# Antibody Fv design against methylated-DNA--[protein]-cysteine S-methyltransferase

The target is methylated-DNA--[protein]-cysteine S-methyltransferase from a candidate division Zixibacteria bacterium: MKKIYFTEFDSGKWKIYLAASDKGVVKISYGASSKFDFFAWLEDKFPGYMFEKNDSRTSAYASNIKKYINGKIKKLDIPIDLQANGFTKKVLTKLKKVPYGKTVTYGELAAMAGNPRASRAAGTACSKNPIPLVIPCHRVIAAGGRIGKYGGGERLKRKLLENEGVLGLKD

Starting Fv, numbered sequentially along each chain: VH: EVQLQQSGPELEKPGASVKISCKASGYTFTDSYMNWVKQSNGKSLEWIGNIDPEDGEISYNQKFKGRATLTVDKSSSTAYMQLKSLTSEDSAVYYCARWRLTIITFHYWGQGTTLTVSS VL: DIQMTQSPASLSASVGETVTITCRASKNIKRRLAWYQQKQGKSPQLLVYNAARRVEGVPSRFSGSGSGTQFSLKINSLQPEDFGSYYCQHISSSSSTFGGGTKLEIK

A model of the two together, with the target as the first chain:
Amino acid sequence: MKKIYFTEFDSGKWKIYLAASDKGVVKISYGASSKFDFFAWLEDKFPGYMFEKNDSRTSAYASNIKKYINGKIKKLDIPIDLQANGFTKKVLTKLKKVPYGKTVTYGELAAMAGNPRASRAAGTACSKNPIPLVIPCHRVIAAGGRIGKYGGGERLKRKLLENEGVLGLKD
Amino acid sequence: EVQLQQSGPELEKPGASVKISCKASGYTFTDSYMNWVKQSNGKSLEWIGNIDPEDGEISYNQKFKGRATLTVDKSSSTAYMQLKSLTSEDSAVYYCARWRLTIITFHYWGQGTTLTVSS
Amino acid sequence: DIQMTQSPASLSASVGETVTITCRASKNIKRRLAWYQQKQGKSPQLLVYNAARRVEGVPSRFSGSGSGTQFSLKINSLQPEDFGSYYCQHISSSSSTFGGGTKLEIK
Repeated sequence: MKKIYFTEFDSGKWKIYLAASDKGVVKISYGASSKFDFFAWLEDKFPGYMFEKNDSRTSAYASNIKKYINGKIKKLDIPIDLQANGFTKKVLTKLKKVPYGKTVTYGELAAMAGNPRASRAAGTACSKNPIPLVIPCHRVIAAGGRIGKYGGGERLKRKLLENEGVLGLKD
Repeated sequence: EVQLQQSGPELEKPGASVKISCKASGYTFTDSYMNWVKQSNGKSLEWIGNIDPEDGEISYNQKFKGRATLTVDKSSSTAYMQLKSLTSEDSAVYYCARWRLTIITFHYWGQGTTLTVSS
Repeated sequence: DIQMTQSPASLSASVGETVTITCRASKNIKRRLAWYQQKQGKSPQLLVYNAARRVEGVPSRFSGSGSGTQFSLKINSLQPEDFGSYYCQHISSSSSTFGGGTKLEIK
């Protein structure tokens, strides 16, 4: 019987859900995301698995994420088990390499993923990012210095970018 | 063991209001949404709405918006559904229902509360 | 808004027969569909979730299938306790829609 382990925890005003396989983190949800959406995603990606709440398997991940959101650490050295394929996987793999304190536009990210004309598809890939924070989709911004959309809401995106020294982005 | 115990049958007149309770036990009340479902004529099932007991976020079926009010009391692990401006078409059995922690469908149901609206 | 069209509305069958109940969604709902059984005077009971996952304790003669917009509940080798009403349901975080129901009666 195959298992996915999960936990929920608070970081300030954000409720966070996290799931992990034996290989690493598979899903992080927060902000506007609901508990429903978290488990629906797991059922879609891991049909037939048992989902088990397990703090001992997930506590180190949760602790590091809290520190990261609060600006206490700059690097999330957390193993992941990325459920993505095709161009989405290429985009998210390159996005994981964008450094703390740096940003890229959707067009720049598309170019990094091997298709400079695919800005819209890069945006779609970011919206499908199952592991935000570790794969830092908050570091992707719109052209012209615009902050862009974020699954955790604009307030969380600004907080993460401000922790990283990125200020003054337009709506 | 998870249990959802609903309040007893109600008899009301048109124009009145009713408030039905659903007391939860056997799980952490704030872990899942509480849903309300109407069953008319022993057949038709209609979702009324849900409430997340953790933060009070509510979604209503548009048909019931403005007439139904969902609330929770965390200290007693009890959910409430109030329905105002009753008509005879509100005569039905009303259920509370919730999901199991990892099963996102209505796994647990209350026993139902019969509402009769007659002049 | 998602509409759920369930058919048939009623069905007569004998013990030992195999029956199939269908449900069509007006839009792609992936596998977010559940099936319920309701006995006279009782609350609905969940049989199948996520289109094809049986709840623990539900007999294997019940099988759900489908994805997208077309879904089925198949009941093999009907037993006397299987007669009653059946409902499909789509659920999301902010809404839910039930099918119109199927009354399964003994022939």

All structures and binding changes here are computed predictions, not laboratory measurements.

## The heavy-chain loops and their surroundings

When heavy-chain Trp99 to Tyr is introduced into the starting design in round 1, predicted binding declines. The tryptophan rests against target Lys35 and Phe36, whereas the variant cannot be placed reliably on the target. A polar hydroxyl may be unwelcome at this largely nonpolar contact. The starting design remains the current lead.

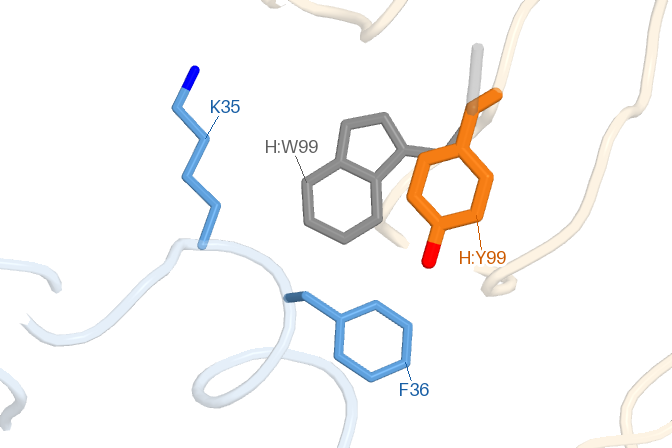
Heavy-chain Trp99 to Tyr beside target Lys35 and Phe36, with the old side chain gray, the new one orange and target residues blue. In every panel, a dashed line is a polar contact in that particular model; only those that persist from model to model count as bonds in the text.

In round 2, heavy-chain Ser32 to Thr and Arg100 to Ser, with light-chain Arg31 to Lys and Ser95 to Asp, decrease predicted affinity. Heavy-chain Ser32 only grazes target Lys35, and the other three original residues have no consistent partner. The variant has no dependable bound structure, so contacts do not explain the loss. None of the mutations is kept.

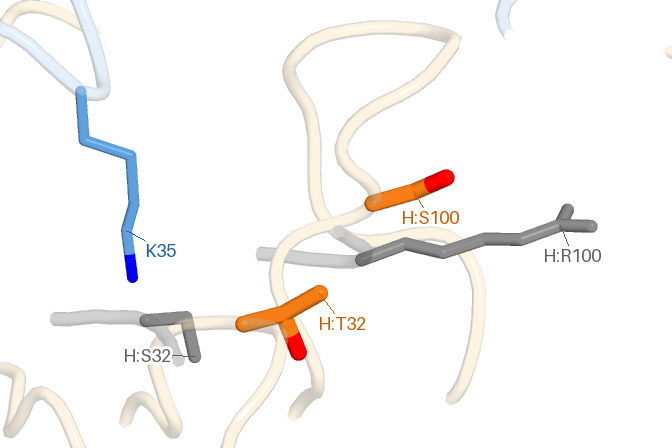
Heavy-chain Ser32 to Thr and Arg100 to Ser, with target Lys35.

The heavy-chain Glu57 to Lys variant of round 3 is predicted to be a stronger binder than the current lead, and replaces it. Neither side chain holds a contact with the target. Reversing the charge could help at longer range, but the contacts offer no explanation.

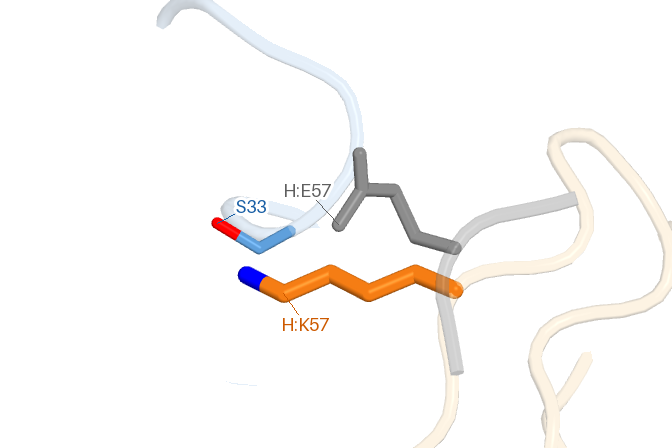
Heavy-chain Glu57 to Lys, with target Ser33.

## The light chain along the target helix

Round 4 tries light-chain Ser93 to Gly, and modelled binding drops. The serine lies against target Phe36, which glycine hardly reaches. Heavy-chain Thr102 and Ile104 also lose contact with target Phe39, as does light-chain Asn50 with target Glu43. In this background, removing the side chain seems to loosen packing across several loops, and the mutation is set aside.

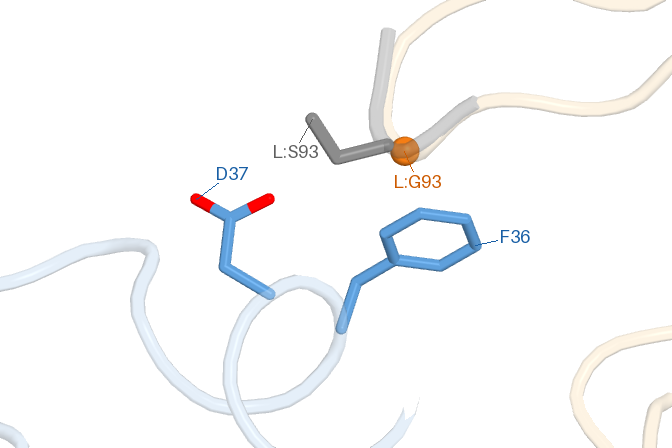
Light-chain Ser93 to Gly, with target Phe36 and Asp37.

Round 5 modifies the binder through light-chain Arg32 to Tyr, and its predicted affinity falls sharply. The arginine sits against target Ala40 and forms salt bridges with target Glu43 and Asp44. With tyrosine, no convincing binding arrangement emerges, plausibly because a neutral ring cannot pair with those acids as a positive charge does. Arginine stays.

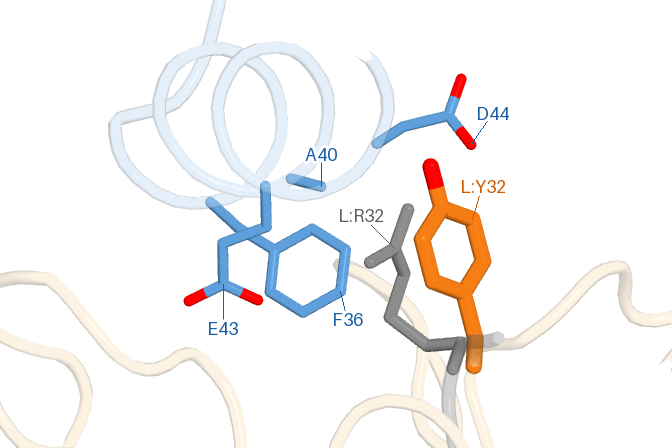
Light-chain Arg32 to Tyr, with target Phe36, Ala40, Glu43 and Asp44.

## Around target Lys35, Phe36 and Phe39

In round 6, heavy-chain Glu54 to Asp and Trp99 to Leu are expected to improve binding. The shorter acid keeps the salt bridge to target Lys15 but gives up the one to Lys35, while leucine maintains the contact with target Phe36. Heavy-chain Tyr33 now meets target Lys35, and heavy-chain Leu101 shifts from target Phe6 to Lys35 and Phe36, although contacts with target Glu43 and Tyr49 are lost elsewhere. Smaller side chains may let the loops settle around the helix. Both mutations are carried forward, and neither can be credited alone.

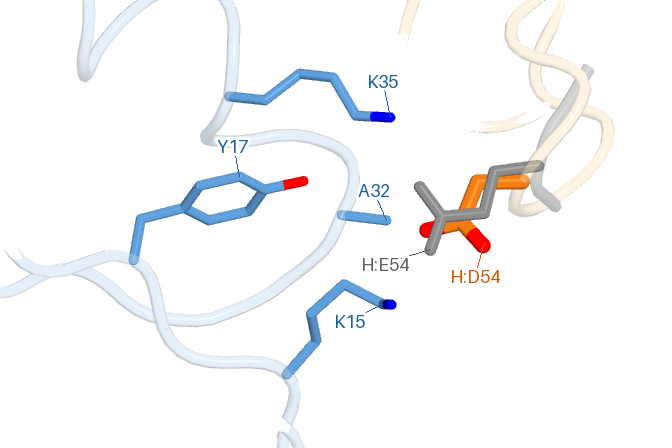
Heavy-chain Glu54 to Asp, with target Lys15, Tyr17, Ala32 and Lys35.

When heavy-chain Tyr33 to Phe and Ile104 to Arg are introduced in round 7, predicted binding holds steady. Phenylalanine covers target Lys35 and Phe36 as tyrosine does. Arginine retains the isoleucine's contacts with target Phe36, Phe39 and Ala40, reaches Glu43 and hydrogen-bonds to the Phe39 backbone, while heavy-chain Leu101 loses target Phe36. Gains and losses may cancel, and the current lead is unchanged.

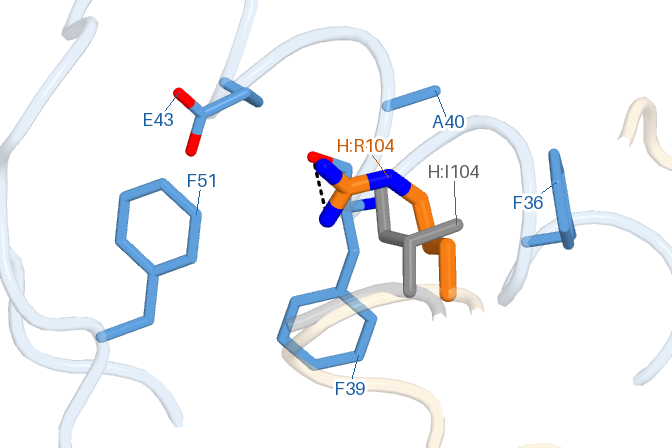
Heavy-chain Ile104 to Arg, with target Phe36, Phe39, Ala40, Glu43 and Phe51.

In round 8, heavy-chain Ile104 to Leu increases the binder's predicted affinity and joins the current lead. Both isomers touch target Phe36, Phe39 and Ala40 from CDR-H3. Leucine branches farther from the backbone and may fit this surface more comfortably. The contacts alone do not explain the gain, since heavy-chain Leu101 and Thr102 lose their hold on target Phe36 and Phe39, respectively.

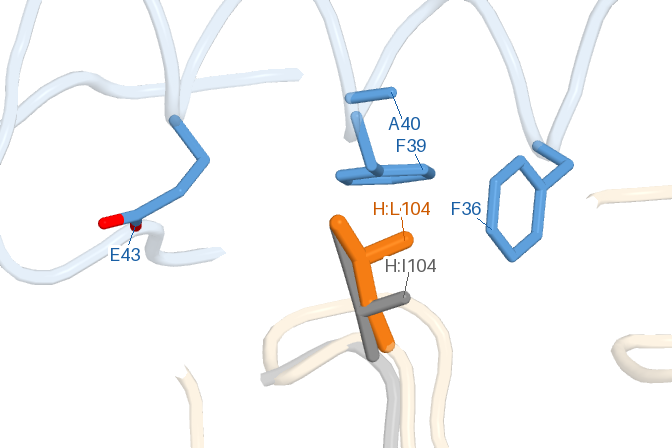
Heavy-chain Ile104 to Leu, with target Phe36, Phe39, Ala40 and Glu43.

The round 9 variant, heavy-chain Asp54 to Gln with light-chain Ser92 to Tyr, is no different from the current lead in predicted binding. Glutamine trades the salt bridge with target Lys15 for packing against it and hydrogen bonds to target Glu8 and Lys35, perhaps an even exchange. The tyrosine, like the serine, only brushes target Phe36, which heavy-chain Leu101 regains. Neither mutation is kept.

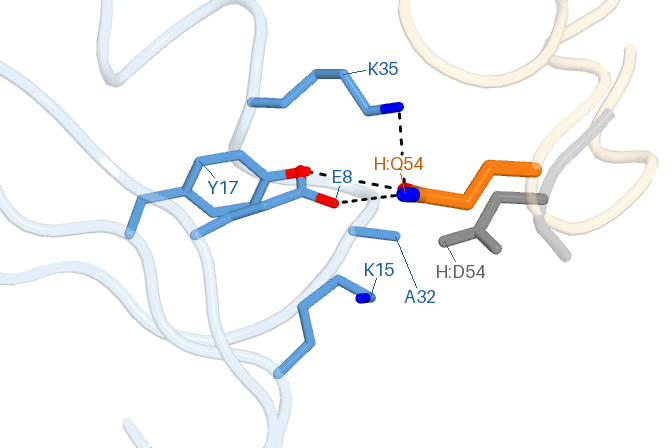
Heavy-chain Asp54 to Gln, with target Glu8, Lys15, Tyr17, Ala32 and Lys35.

Round 10 tries heavy-chain Tyr33 to Met and Leu104 to Arg, and modelled binding drops steeply. Methionine keeps target Phe36 but loses Lys35. The new arginine makes the same contacts as in round 7, while light-chain Arg32 loses its packing and backbone hydrogen bond with target Ala40. Comparison with round 7 suggests that the ring at heavy-chain position 33 matters, although arginine now also replaces a more favorable residue. The pair is discarded.

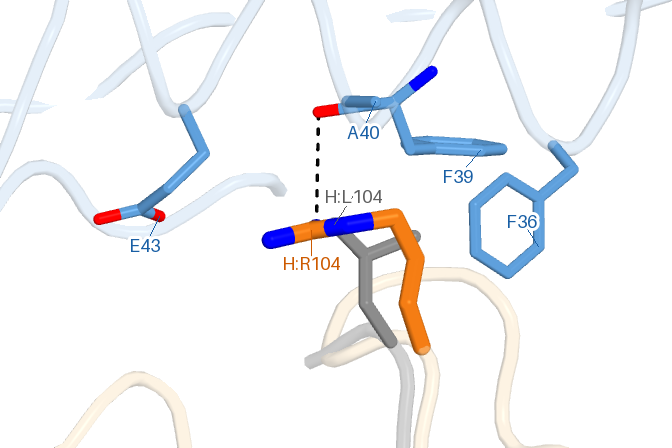
Heavy-chain Leu104 to Arg, with target Phe36, Phe39, Ala40 and Glu43.

## CDR-H3 and the neighboring loops

Round 11 modifies the binder through heavy-chain Lys57 to Asn, Thr102 to Tyr and Leu104 to Asn, plus light-chain Arg32 to Trp, and predicted affinity falls a long way. In the heavy chain, position 57 still has no steady partner, Tyr102 exchanges target Phe51 for Phe39, and Asn104 hydrogen-bonds to the target Phe36 backbone but lets go of Phe39 and Ala40. Light-chain Trp32 lies over target Ala40, Glu43 and Asp44 without the arginine's salt bridge or hydrogen bond. Lost charge pairing and nonpolar packing may both contribute, despite new bonds from light-chain Arg53 to target Glu43 and Tyr49. The current lead stands.

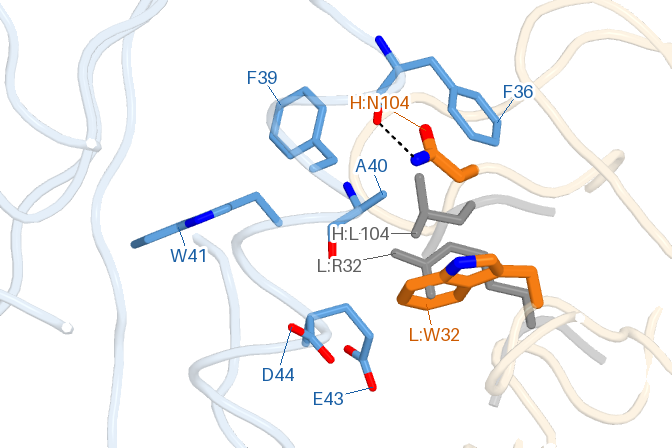
Light-chain Arg32 to Trp and heavy-chain Leu104 to Asn, with target Phe36, Phe39, Ala40, Trp41, Glu43 and Asp44.

In round 12, heavy-chain Ser32 to Asp and Thr105 to Ser, with light-chain Ser92 to Gly and Ser93 to Gly, are expected to improve binding. Neither heavy-chain position engages the target steadily before or after, and the glycines only skim target Phe36, so the benefit appears indirect. Heavy-chain Asp31 gains a salt bridge to target Lys53, and heavy-chain Tyr33 a hydrogen bond to the target Phe36 backbone. Meanwhile, heavy-chain Asp54 nears the like-charged target Glu8, and heavy-chain Leu104 leaves target Ala40. All four mutations are carried forward, including the one that is unfavorable alone in round 4.

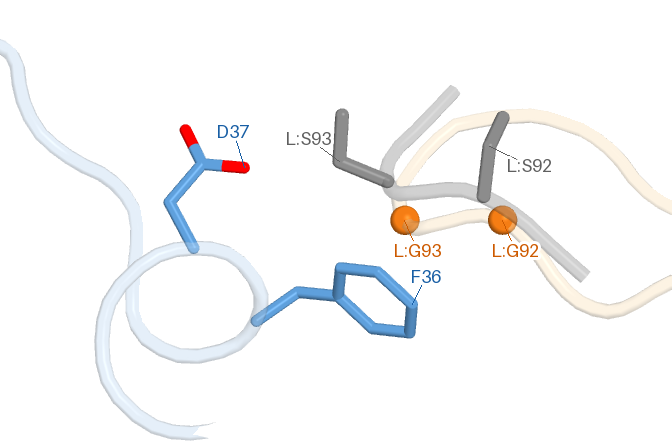
Light-chain Ser92 to Gly and Ser93 to Gly, with target Phe36 and Asp37.

When heavy-chain Thr102 to Gly and light-chain Arg32 to Gly are introduced in round 13, predicted binding declines severely. The threonine's contacts with target Phe6, Phe39 and Phe51 shrink to a faint touch on Phe51. The arginine's contacts with target Ala40 and Asp44 vanish, as does the salt bridge from heavy-chain Asp31 to target Lys53. Either missing side chain could account for much of the loss, and both are retained in the current lead.

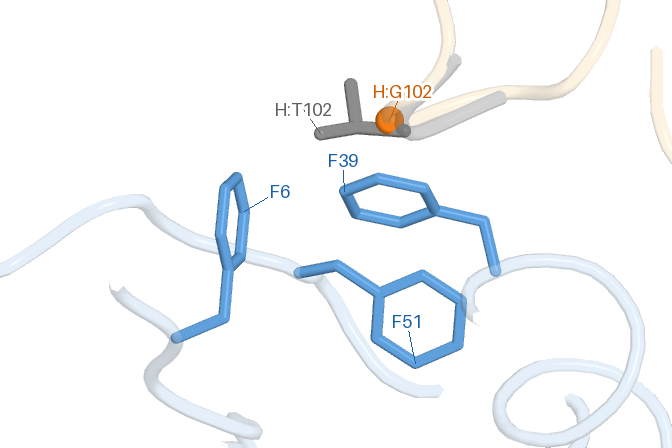
Heavy-chain Thr102 to Gly, with target Phe6, Phe39 and Phe51.

In round 14, heavy-chain Asp31 to Gly, Tyr33 to Arg and Thr102 to Trp, with light-chain Ile91 to Val, decrease predicted affinity. Glycine replaces the salt bridge to target Lys53 with a backbone hydrogen bond to target Lys35, and arginine keeps none of the tyrosine's contacts. Tryptophan reaches target Phe6 and Phe39 but not Phe51, and the shorter valine scarcely meets target Phe36. Heavy-chain Asp54 also loses its salt bridge to target Lys15. No single cause can be isolated, and the set is dropped.

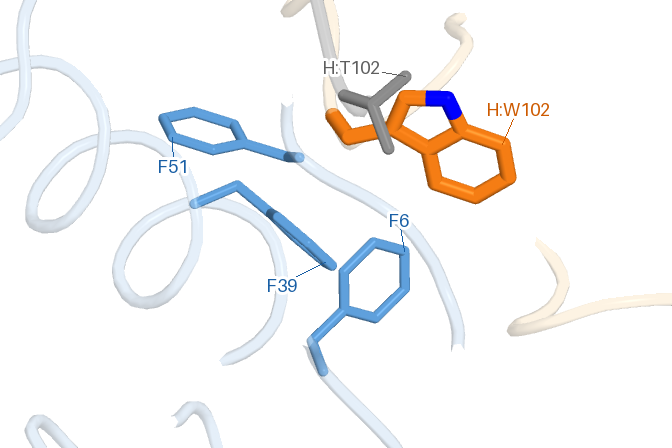
Heavy-chain Thr102 to Trp, with target Phe6, Phe39 and Phe51.

The light-chain Arg31 to Val variant of round 15 is predicted to bind about as well as the current lead. The arginine forms a salt bridge and a backbone hydrogen bond with target Glu43, which valine only grazes, while heavy-chain Leu104 recovers target Ala40. This salt bridge seems dispensable, but the mutation offers no advantage and is not kept.

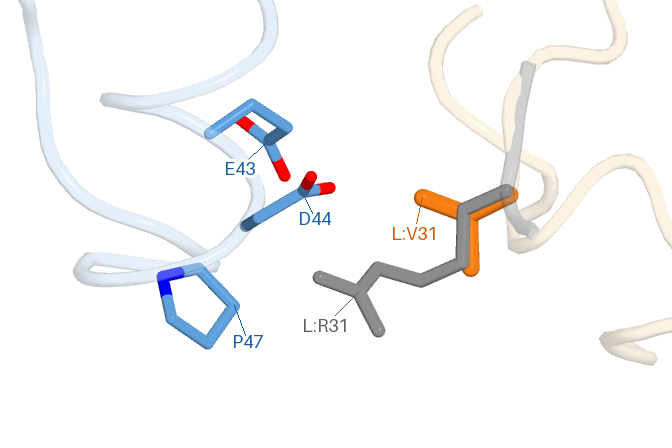
Light-chain Arg31 to Val, with target Glu43, Asp44 and Pro47.

## The whole interface

The best design comes from round 12 and is predicted to bind far better than the start, with a confidently modelled interface. It carries heavy-chain Asp32, Asp54, Lys57, Leu99, Leu104 and Ser105, and light-chain Gly92 and Gly93.

Final Fv: VH: EVQLQQSGPELEKPGASVKISCKASGYTFTDDYMNWVKQSNGKSLEWIGNIDPDDGKISYNQKFKGRATLTVDKSSSTAYMQLKSLTSEDSAVYYCARLRLTILSFHYWGQGTTLTVSS VL: DIQMTQSPASLSASVGETVTITCRASKNIKRRLAWYQQKQGKSPQLLVYNAARRVEGVPSRFSGSGSGTQFSLKINSLQPEDFGSYYCQHIGGSSSTFGGGTKLEIK

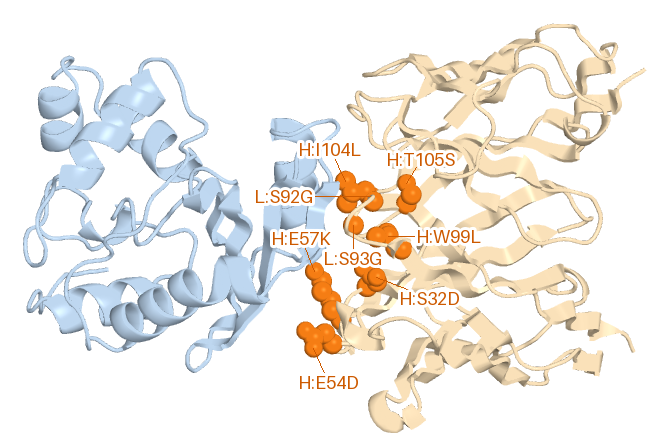
The final complex, with the target pale blue, the binder pale orange and side chains that differ from the start as orange spheres.

The predictions favor a nonpolar center over target Phe36 and Phe39, supplied by leucines at heavy-chain positions 99, 101 and 104 and by light-chain Ile91. They also favor an aromatic ring at heavy-chain position 33, spanning target Lys35 and Phe36, and heavy-chain Thr102 among target Phe6, Phe39 and Phe51, although those two positions change only in combinations.

Around that center, the favored design matches the target's charges. Heavy-chain Asp31, Asp52 and Asp54 face target Lys53, Lys35 and Lys15, though glutamine appears tolerated in place of Asp54. Light-chain Arg32 pairs with target Asp44 and seems to matter much more than light-chain Arg31. Lysine is preferred to glutamate at heavy-chain position 57, even without a direct contact.

The predictions argue against replacing light-chain Arg32 with an aromatic residue and against tyrosine at heavy-chain position 99. With less certainty, they also disfavor removing the ring at heavy-chain position 33, or swapping heavy-chain Thr102 for glycine or a bulky ring.